Side-chain replacements in an antibody Fv against a NUDIX domain-containing protein

The target was a NUDIX domain-containing protein from Bacillales, with this sequence: MFIVNTEAAIFRDGKYLIIKRGEKEAHAGGELSLVGGKVEIEGDSTDVLENTIIREVKEEVGLSIIGKPRYIQSTNFVTDNGFHVVNVIFLCEEVEGDAYAASADEVNGVYWLTPEEVYMHAKAPDYLKDSVERAEALRTER

The starting Fv, numbered sequentially along each chain, was: VH: QITLKESGPTLVKPTQTLTLTCTFSGFSLTTSGLYVSWIRQPPGKALEWLALIYYNDYKANNPSLKSRLTVTKDTSKNQVVLTMTNMDPVDTATYYCARGSYEIPFDYWGQGTLVTVSS VL: DIQMTQSPSSLSTSVGDRVTITCRASQGIDDDLAWYQQKPGKAPKLLIYEASTLQSGVASRFSGSGSGTDFTFTISSLQPEDVATYFCQQDLYYPLTFGQGTKLEIK

Modelled complex:
Amino acid sequence: MFIVNTEAAIFRDGKYLIIKRGEKEAHAGGELSLVGGKVEIEGDSTDVLENTIIREVKEEVGLSIIGKPRYIQSTNFVTDNGFHVVNVIFLCEEVEGDAYAASADEVNGVYWLTPEEVYMHAKAPDYLKDSVERAEALRTER
Amino acid sequence: QITLKESGPTLVKPTQTLTLTCTFSGFSLTTSGLYVSWIRQPPGKALEWLALIYYNDYKANNPSLKSRLTVTKDTSKNQVVLTMTNMDPVDTATYYCARGSYEIPFDYWGQGTLVTVSS
Amino acid sequence: DIQMTQSPSSLSTSVGDRVTITCRASQGIDDDLAWYQQKPGKAPKLLIYEASTLQSGVASRFSGSGSGTDFTFTISSLQPEDVATYFCQQDLYYPLTFGQGTKLEIK
């Protein structure tokens, strides 16, 4: 059985929205990540991944996604506890509102960072840097 | 009890390659978010960060020394190895290895080893 | 590179006095600042991280404050064993960088 997680690479005004995870949400405290969360079991439905992103982004950082998210990639990994996870990452370029730490238990900080600032960030894991690199490739694709 | 210890030559000649080994115990470099870093301190001077390697093999190097530094790990032996090429007398320093994480930088240090670069 | 500048470079004061050391970053580093104590011939010891969080096992007379570019380290009542050099360090962006140190002595 797989856990399905989804993340949003939110781009606005040349910058990506990056959050600092709270102790309860991260493998190690102080880790930077994209906004996202698990797909919940809610019966039969459509657009499950997109609806999960819309919900999680609103709950965690208070932004409203108004455009259609674009698929970047899916990855899989095994957690320290042995859970198999599929993570699906979307590019989100049309959002409304001001970002803040709307869920204090889950988000310790909210940052708008340029791609270069992410790549050079000491708190950014390698998979976060990879996600931003791929988001940039998609965003600038011709 | 978490400990780190540096080992390797204490005297090298100019142009030689320095290889230092950090052997640690009380933790494993397999825990998410952990890294081991190399830092040096010339006698009487400030600390200078050299390089680090994370649990997942991600590496970062000081750009001023990037072409001279290689850091690797052997998780089964609890070791991290620094290689620094083309040593010069200005590289004379005490070399430390230290553990850190995304949240808490350099929370445990080795005792350090003095490396003298001289003919 | 983010330069870390400490003030003063050295300080001599009496047991029981309040000690204040400042650290300035050349650009904003949020609260990603650590303070270390280093005694002669020894490795540094982490005292404070995230500008104000006291490391486990560190005496409560040590404290830190600040954010952005200006940070302060305080010893509320100096003890004889606090004679050391103190360093700040930023851990927000590579390369990780340290202040030049403040040597603390007792009169």

All structures and outcomes were computed, not measured, with the effect of each replacement inferred from how a structure prediction rated the interface.

1. Light L92Y, in CDR-L3, ranked far better than the starting design. Like leucine, tyrosine lay against target His121 and shared a main-chain hydrogen bond with target Ala122, but it added a backbone hydrogen bond to the histidine. Light Asp30 also engaged target Tyr111, light Asp31 took over from light Glu50 in pairing with target Lys20, and heavy Tyr54 lost its bond to target Ala122. The flat ring may have seated the light chain more favorably. This mutant became the reference, the best design so far and the basis for further replacements.

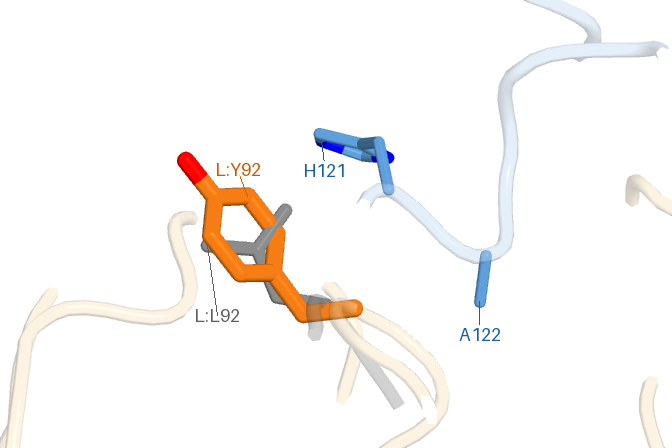
Light L92Y is shown beside target His121 and Ala122, with the old side chain gray, the new one orange and the target residues blue. Here and below, any dashes link polar atoms that lie close in one sampled model; a bond that most other predictions lack is treated as absent in the text.

2. With light Y93F, predicted binding was stronger. Phenylalanine rested against target Glu117, Met120 and His121, just as tyrosine had, so the contacts did not explain the gain. One possibility is that the tyrosine hydroxyl had given up some contact with water without finding a partner on the target. The replacement was carried into the reference.

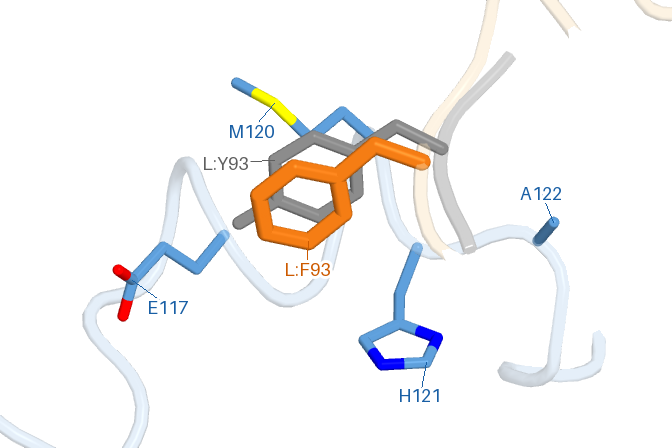
Light Y93F is shown with target Glu117, Met120, His121 and Ala122.

3. Heavy E103R, a charge reversal in CDR-H3, was disfavored by the calculation. Glutamate had only grazed target Ala28, Gly29 and Lys123, whereas arginine formed a salt bridge with target Glu23 and a backbone hydrogen bond to target Lys123. Some packing was gained elsewhere, but light Asp32 lost its salt bridge with target Lys20. The new contacts may not have repaid that loss, and the reference was unchanged.

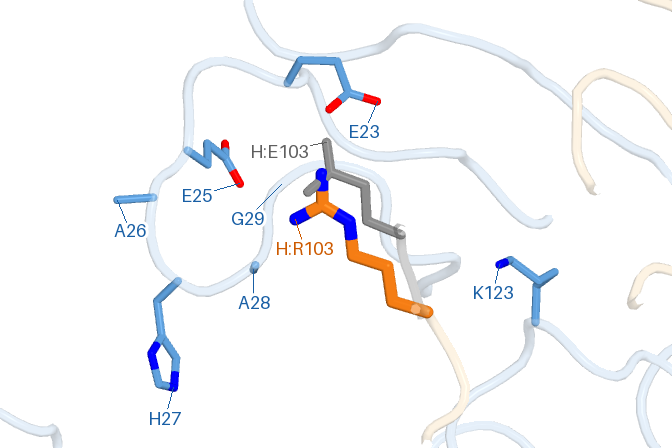
Heavy E103R is shown near target Glu23, Ala28, Gly29 and Lys123.

4. The mutant combining light F93R and light L96T ranked far worse and was set aside. Arginine kept only target Met120 of the three residues the ring had covered, and threonine lost leucine's faint contact with target Ala122. Heavy Tyr54 and Tyr55 gained contacts with target Asp126, while links to target Lys20, Tyr111 and Lys129 were lost. A flexible, charged chain was plausibly a poor substitute for the ring, although the two replacements were not tested separately.

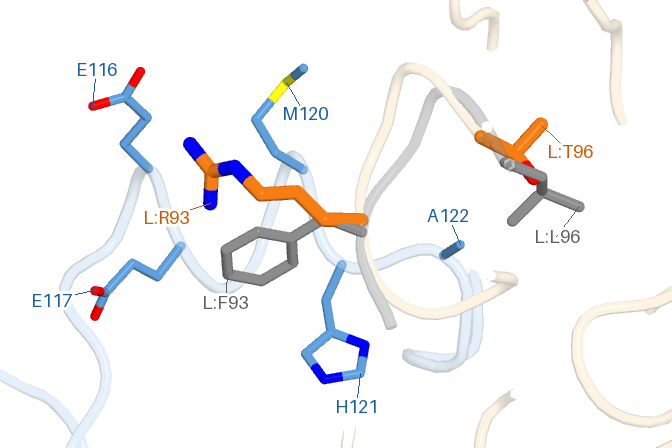
Light F93R and L96T are shown with target Glu117, Met120, His121 and Ala122.

5. Heavy Y54W together with heavy E103R was favored by the calculation. Tryptophan, in CDR-H2, only brushed target Ala122, as tyrosine had. Arginine now settled against target Gly29, without the salt bridge seen in mutant 3. Because E103R alone had ranked worse on the same reference, Y54W made the difference, either by itself or in cooperation with the arginine, though its contacts did not reveal how. Both replacements entered the reference.

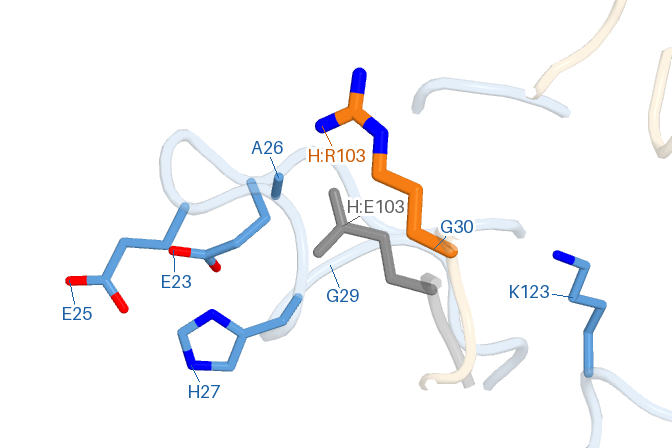
Heavy E103R is shown with target Glu23, Gly29, Gly30 and Lys123.

6. Predicted binding was weaker when heavy Y58H was paired with light Y92A. Histidine hydrogen-bonded to target Asp126, but the bond from heavy Tyr58 to target Lys129 disappeared, as did that from heavy Asn56 to target Asp126. Alanine preserved both backbone hydrogen bonds at light position 92 but no longer packed against target His121, and light Asp30 lost its bond to target Tyr111. Either replacement could have contributed, and neither was kept.

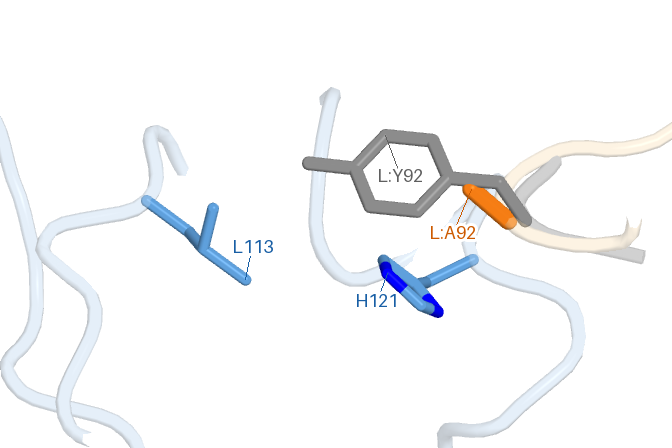
Light Y92A is shown beside target Leu113 and His121.

7. Light Y92L, a return to the starting residue, made the Fv far less likely to bind, by the model. Leucine still touched target His121 but lost the backbone hydrogen bond to it. Light Asp30 also let go of target Tyr111, and heavy Arg103 of target Gly29. This near reversal of mutant 1 suggested that the side chain at light position 92 influenced how neighboring loops met the target. Tyrosine was retained.

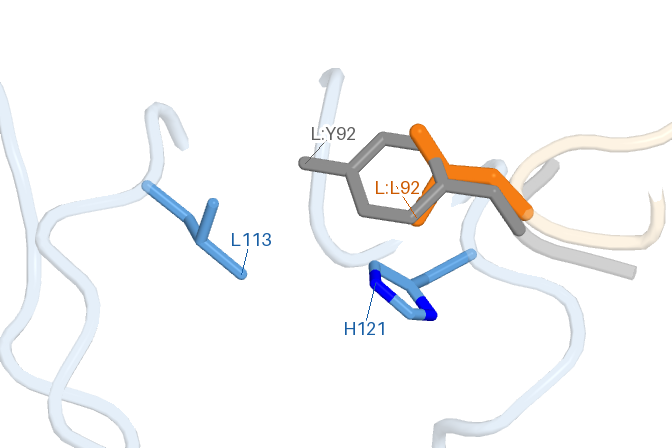
Light Y92L is shown beside target Leu113 and His121.

8. The light F93H mutant ranked worse than the reference. Histidine stayed against target Met120 and His121 but no longer reached target Glu117, and the hydrogen bond between light Asp30 and target Tyr111 was lost. Together with mutant 2, this suggested that the patch suited a nonpolar ring better than one bearing polar atoms. Phenylalanine stayed.

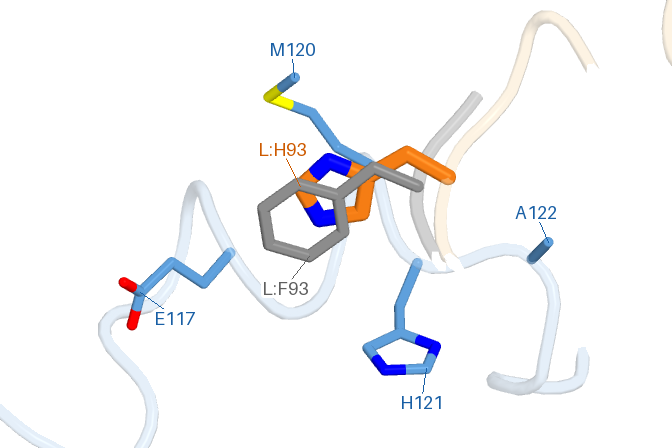
Light F93H is shown with target Glu117, Met120, His121 and Ala122.

9. Heavy R103H weakened predicted binding and was not kept. Locally the mutant looked sound, since histidine maintained the contact with target Gly29 and added a main-chain hydrogen bond to it. In CDR-L1, however, light Asp31 and Asp32 both lost their salt bridges with target Lys20, and light Asp30 no longer leaned on target Tyr111. As in mutant 3, a gain in the heavy chain seemed to be outweighed by losses in the light chain.

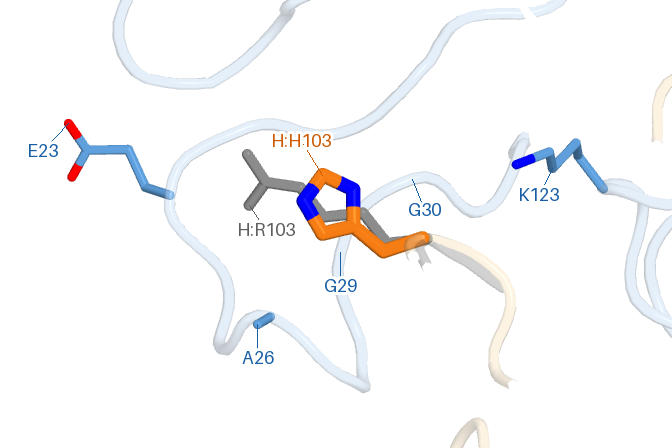
Heavy R103H is shown near target Glu23, Gly29, Gly30 and Lys123.

10. Heavy Y58G left the ranking about the same. Removing the side chain abolished the hydrogen bond to target Lys129 and left only a marginal contact with target Asp126. Heavy Asn56 also lost its bond to that aspartate, and heavy Arg103 its contact with target Gly29. These interactions apparently contributed little on balance, which made light Y92A the likelier cause of the decline in mutant 6. The reference was unchanged.

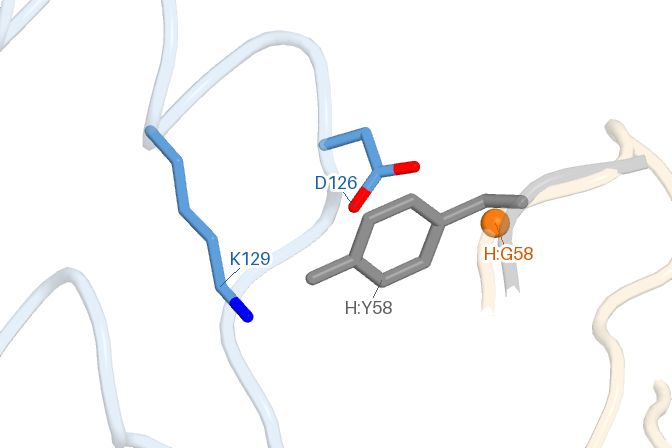
Heavy Y58G is shown with target Asp126 and Lys129.

11. Heavy S101N, in CDR-H3, was neither favored nor disfavored. Serine had rested against target His27, whereas the larger asparagine found no consistent partner, and heavy Arg103 again slipped from target Gly29. The small contact with the histidine therefore appeared dispensable. The reference kept its serine.

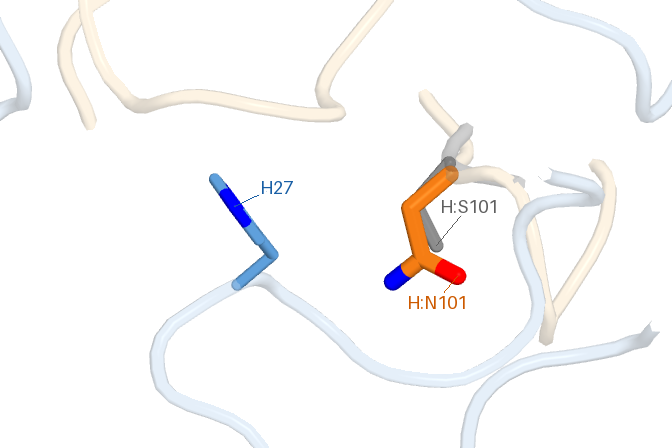
Heavy S101N is shown beside target His27.

12. With light Y92F, predicted binding was essentially unchanged. Phenylalanine reproduced the packing against target His121 and the backbone hydrogen bonds to target His121 and Ala122. Since the two side chains differ only by a hydroxyl group, the advantage of tyrosine over leucine probably came from the aromatic ring. Tyrosine remained in the reference.

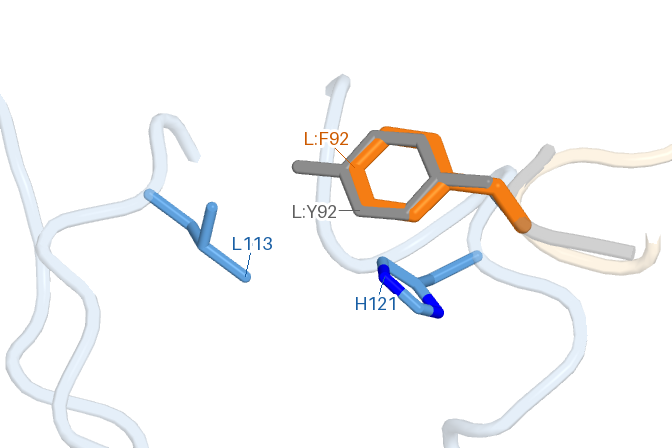
Light Y92F is shown beside target Leu113 and His121.

13. The heavy I104V mutant ranked about level with the reference and was not adopted. Isoleucine had made only glancing contact with target Ala26, and valine, one carbon smaller, made no lasting contact. No other interaction changed, as might be expected for a conservative replacement at the edge of an interface.

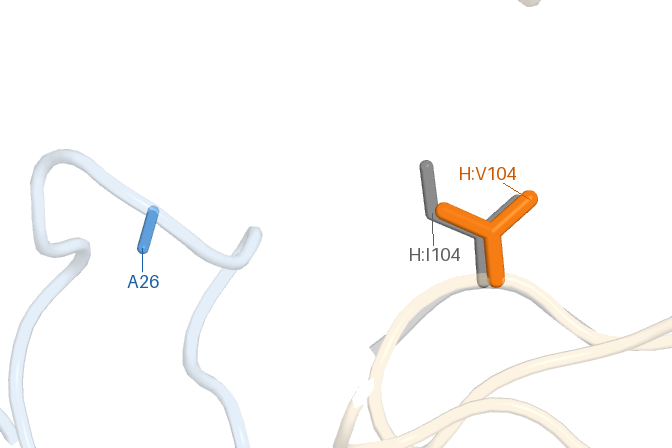
Heavy I104V is shown beside target Ala26.

14. Heavy Y102V combined with heavy R103E gave far weaker predicted binding. Tyrosine had spanned target Glu31, Lys123 and Pro125, whereas valine packed only against the glutamate, although the backbone hydrogen bond to the lysine survived. Heavy Glu103 merely skimmed target Gly29, Gly30 and Lys123. Aromatic rings pack well against proline and the hydrocarbon part of lysine, so losing the ring was a plausible cause, but its share could not be separated from that of R103E. Both replacements were dropped.

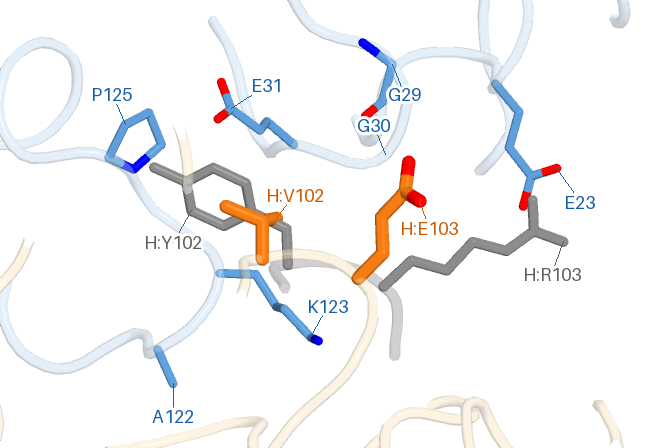
Heavy Y102V and R103E are shown with target Gly29, Gly30, Glu31, Lys123 and Pro125.

15. The pairing of heavy Y102W with light D30M was disfavored, leaving the reference as it was. Tryptophan kept the contacts of tyrosine and extended to target Gly30 and Ala124. Methionine still lay against target Tyr111 but lacked the aspartate's hydrogen bond to it and salt bridge with target Lys20. Light Glu50 picked up that lysine, and the backbone of heavy Ser32 bonded to target Asp80. The loss of the aspartate may have outweighed these gains, or the larger ring may itself have fitted less well.

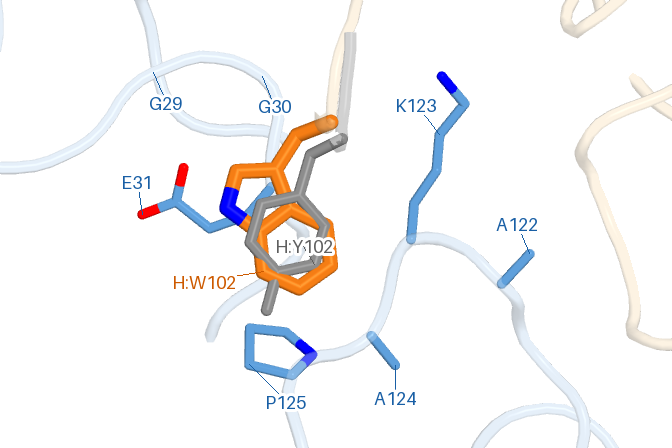
Heavy Y102W is shown with target Gly30, Glu31, Lys123, Ala124 and Pro125.

16. Heavy R103W with light Y92I ranked far worse, and neither was kept. Tryptophan spread across the target from His27 to Gly30, and isoleucine retained the same kinds of contact as tyrosine. Elsewhere, heavy Tyr102 lost its backbone bond to target Lys123, light Asp30 lost its bond to target Tyr111, and light Glu50 replaced light Asp31 at target Lys20. The result echoed the poor showing of leucine, another branched aliphatic residue, at light position 92, although the bulky tryptophan could also have displaced its neighbors.

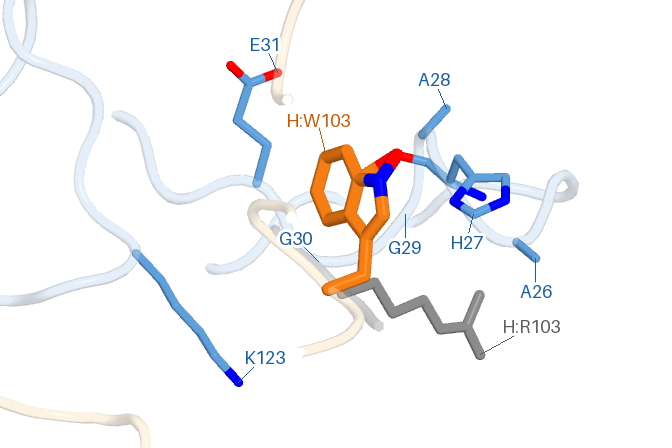
Heavy R103W is shown with target His27, Ala28, Gly29, Gly30 and Lys123.

17. Light Y94V left the Fv less likely to bind, by the model. Valine preserved both the main-chain hydrogen bond with target Met120 and the packing against target Ala122, so the contacts offered no explanation. A smaller, beta-branched side chain may have supported CDR-L3 less well. Tyrosine was retained.

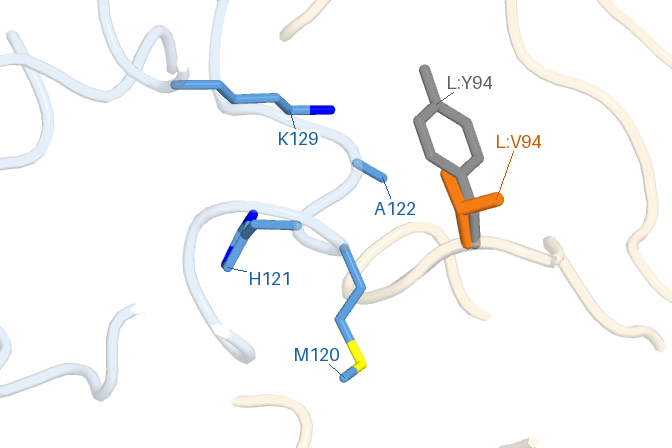
Light Y94V is shown with target Met120, His121, Ala122 and Lys129.

The best design overall was mutant 5, which carried light L92Y, light Y93F, heavy Y54W and heavy E103R. It ranked far better than the starting Fv, and its interface was predicted with confidence.

Its sequence was: VH: QITLKESGPTLVKPTQTLTLTCTFSGFSLTTSGLYVSWIRQPPGKALEWLALIWYNDYKANNPSLKSRLTVTKDTSKNQVVLTMTNMDPVDTATYYCARGSYRIPFDYWGQGTLVTVSS VL: DIQMTQSPSSLSTSVGDRVTITCRASQGIDDDLAWYQQKPGKAPKLLIYEASTLQSGVASRFSGSGSGTDFTFTISSLQPEDVATYFCQQDYFYPLTFGQGTKLEIK

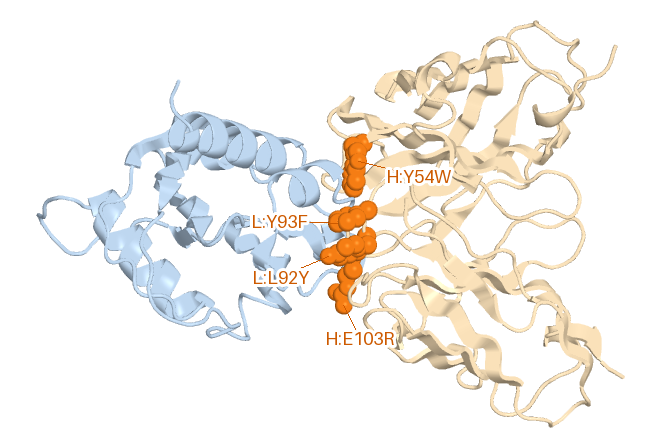
The final complex is shown with the target pale blue, the Fv pale orange and the side chains that differ from the start as orange spheres.

Against this target, the predictions most clearly favored aromatic residues in CDR-L3, laid along target Glu117 and Met120 to Ala122 and held by backbone hydrogen bonds. Light position 92 did best with tyrosine or phenylalanine and far worse with leucine, while alanine and isoleucine appeared only in disfavored double mutants. Light position 93 preferred phenylalanine to the more polar tyrosine and histidine, and light position 94 preferred tyrosine to valine.

The favored design also met two target lysines with acidic side chains: light Asp30, Asp31 and Asp32 surrounded target Lys20, and light Asp32 and Asp91 paired with target Lys123. Many lower-ranked mutants lost part of this network or the link from light Asp30 to target Tyr111, which argued for preserving both.

In the heavy chain, the predictions supported keeping Tyr102 over target Glu31, Lys123 and Pro125, although its alternatives were tested only alongside other replacements. Heavy Arg103 was favored only in company with heavy Trp54, and there it outranked histidine. Heavy positions 58, 101 and 104 each tolerated the single replacement tried. The changes to avoid, by these calculations, were those that removed the central aromatic rings or gained a local contact while loosening the light chain's hold on the target.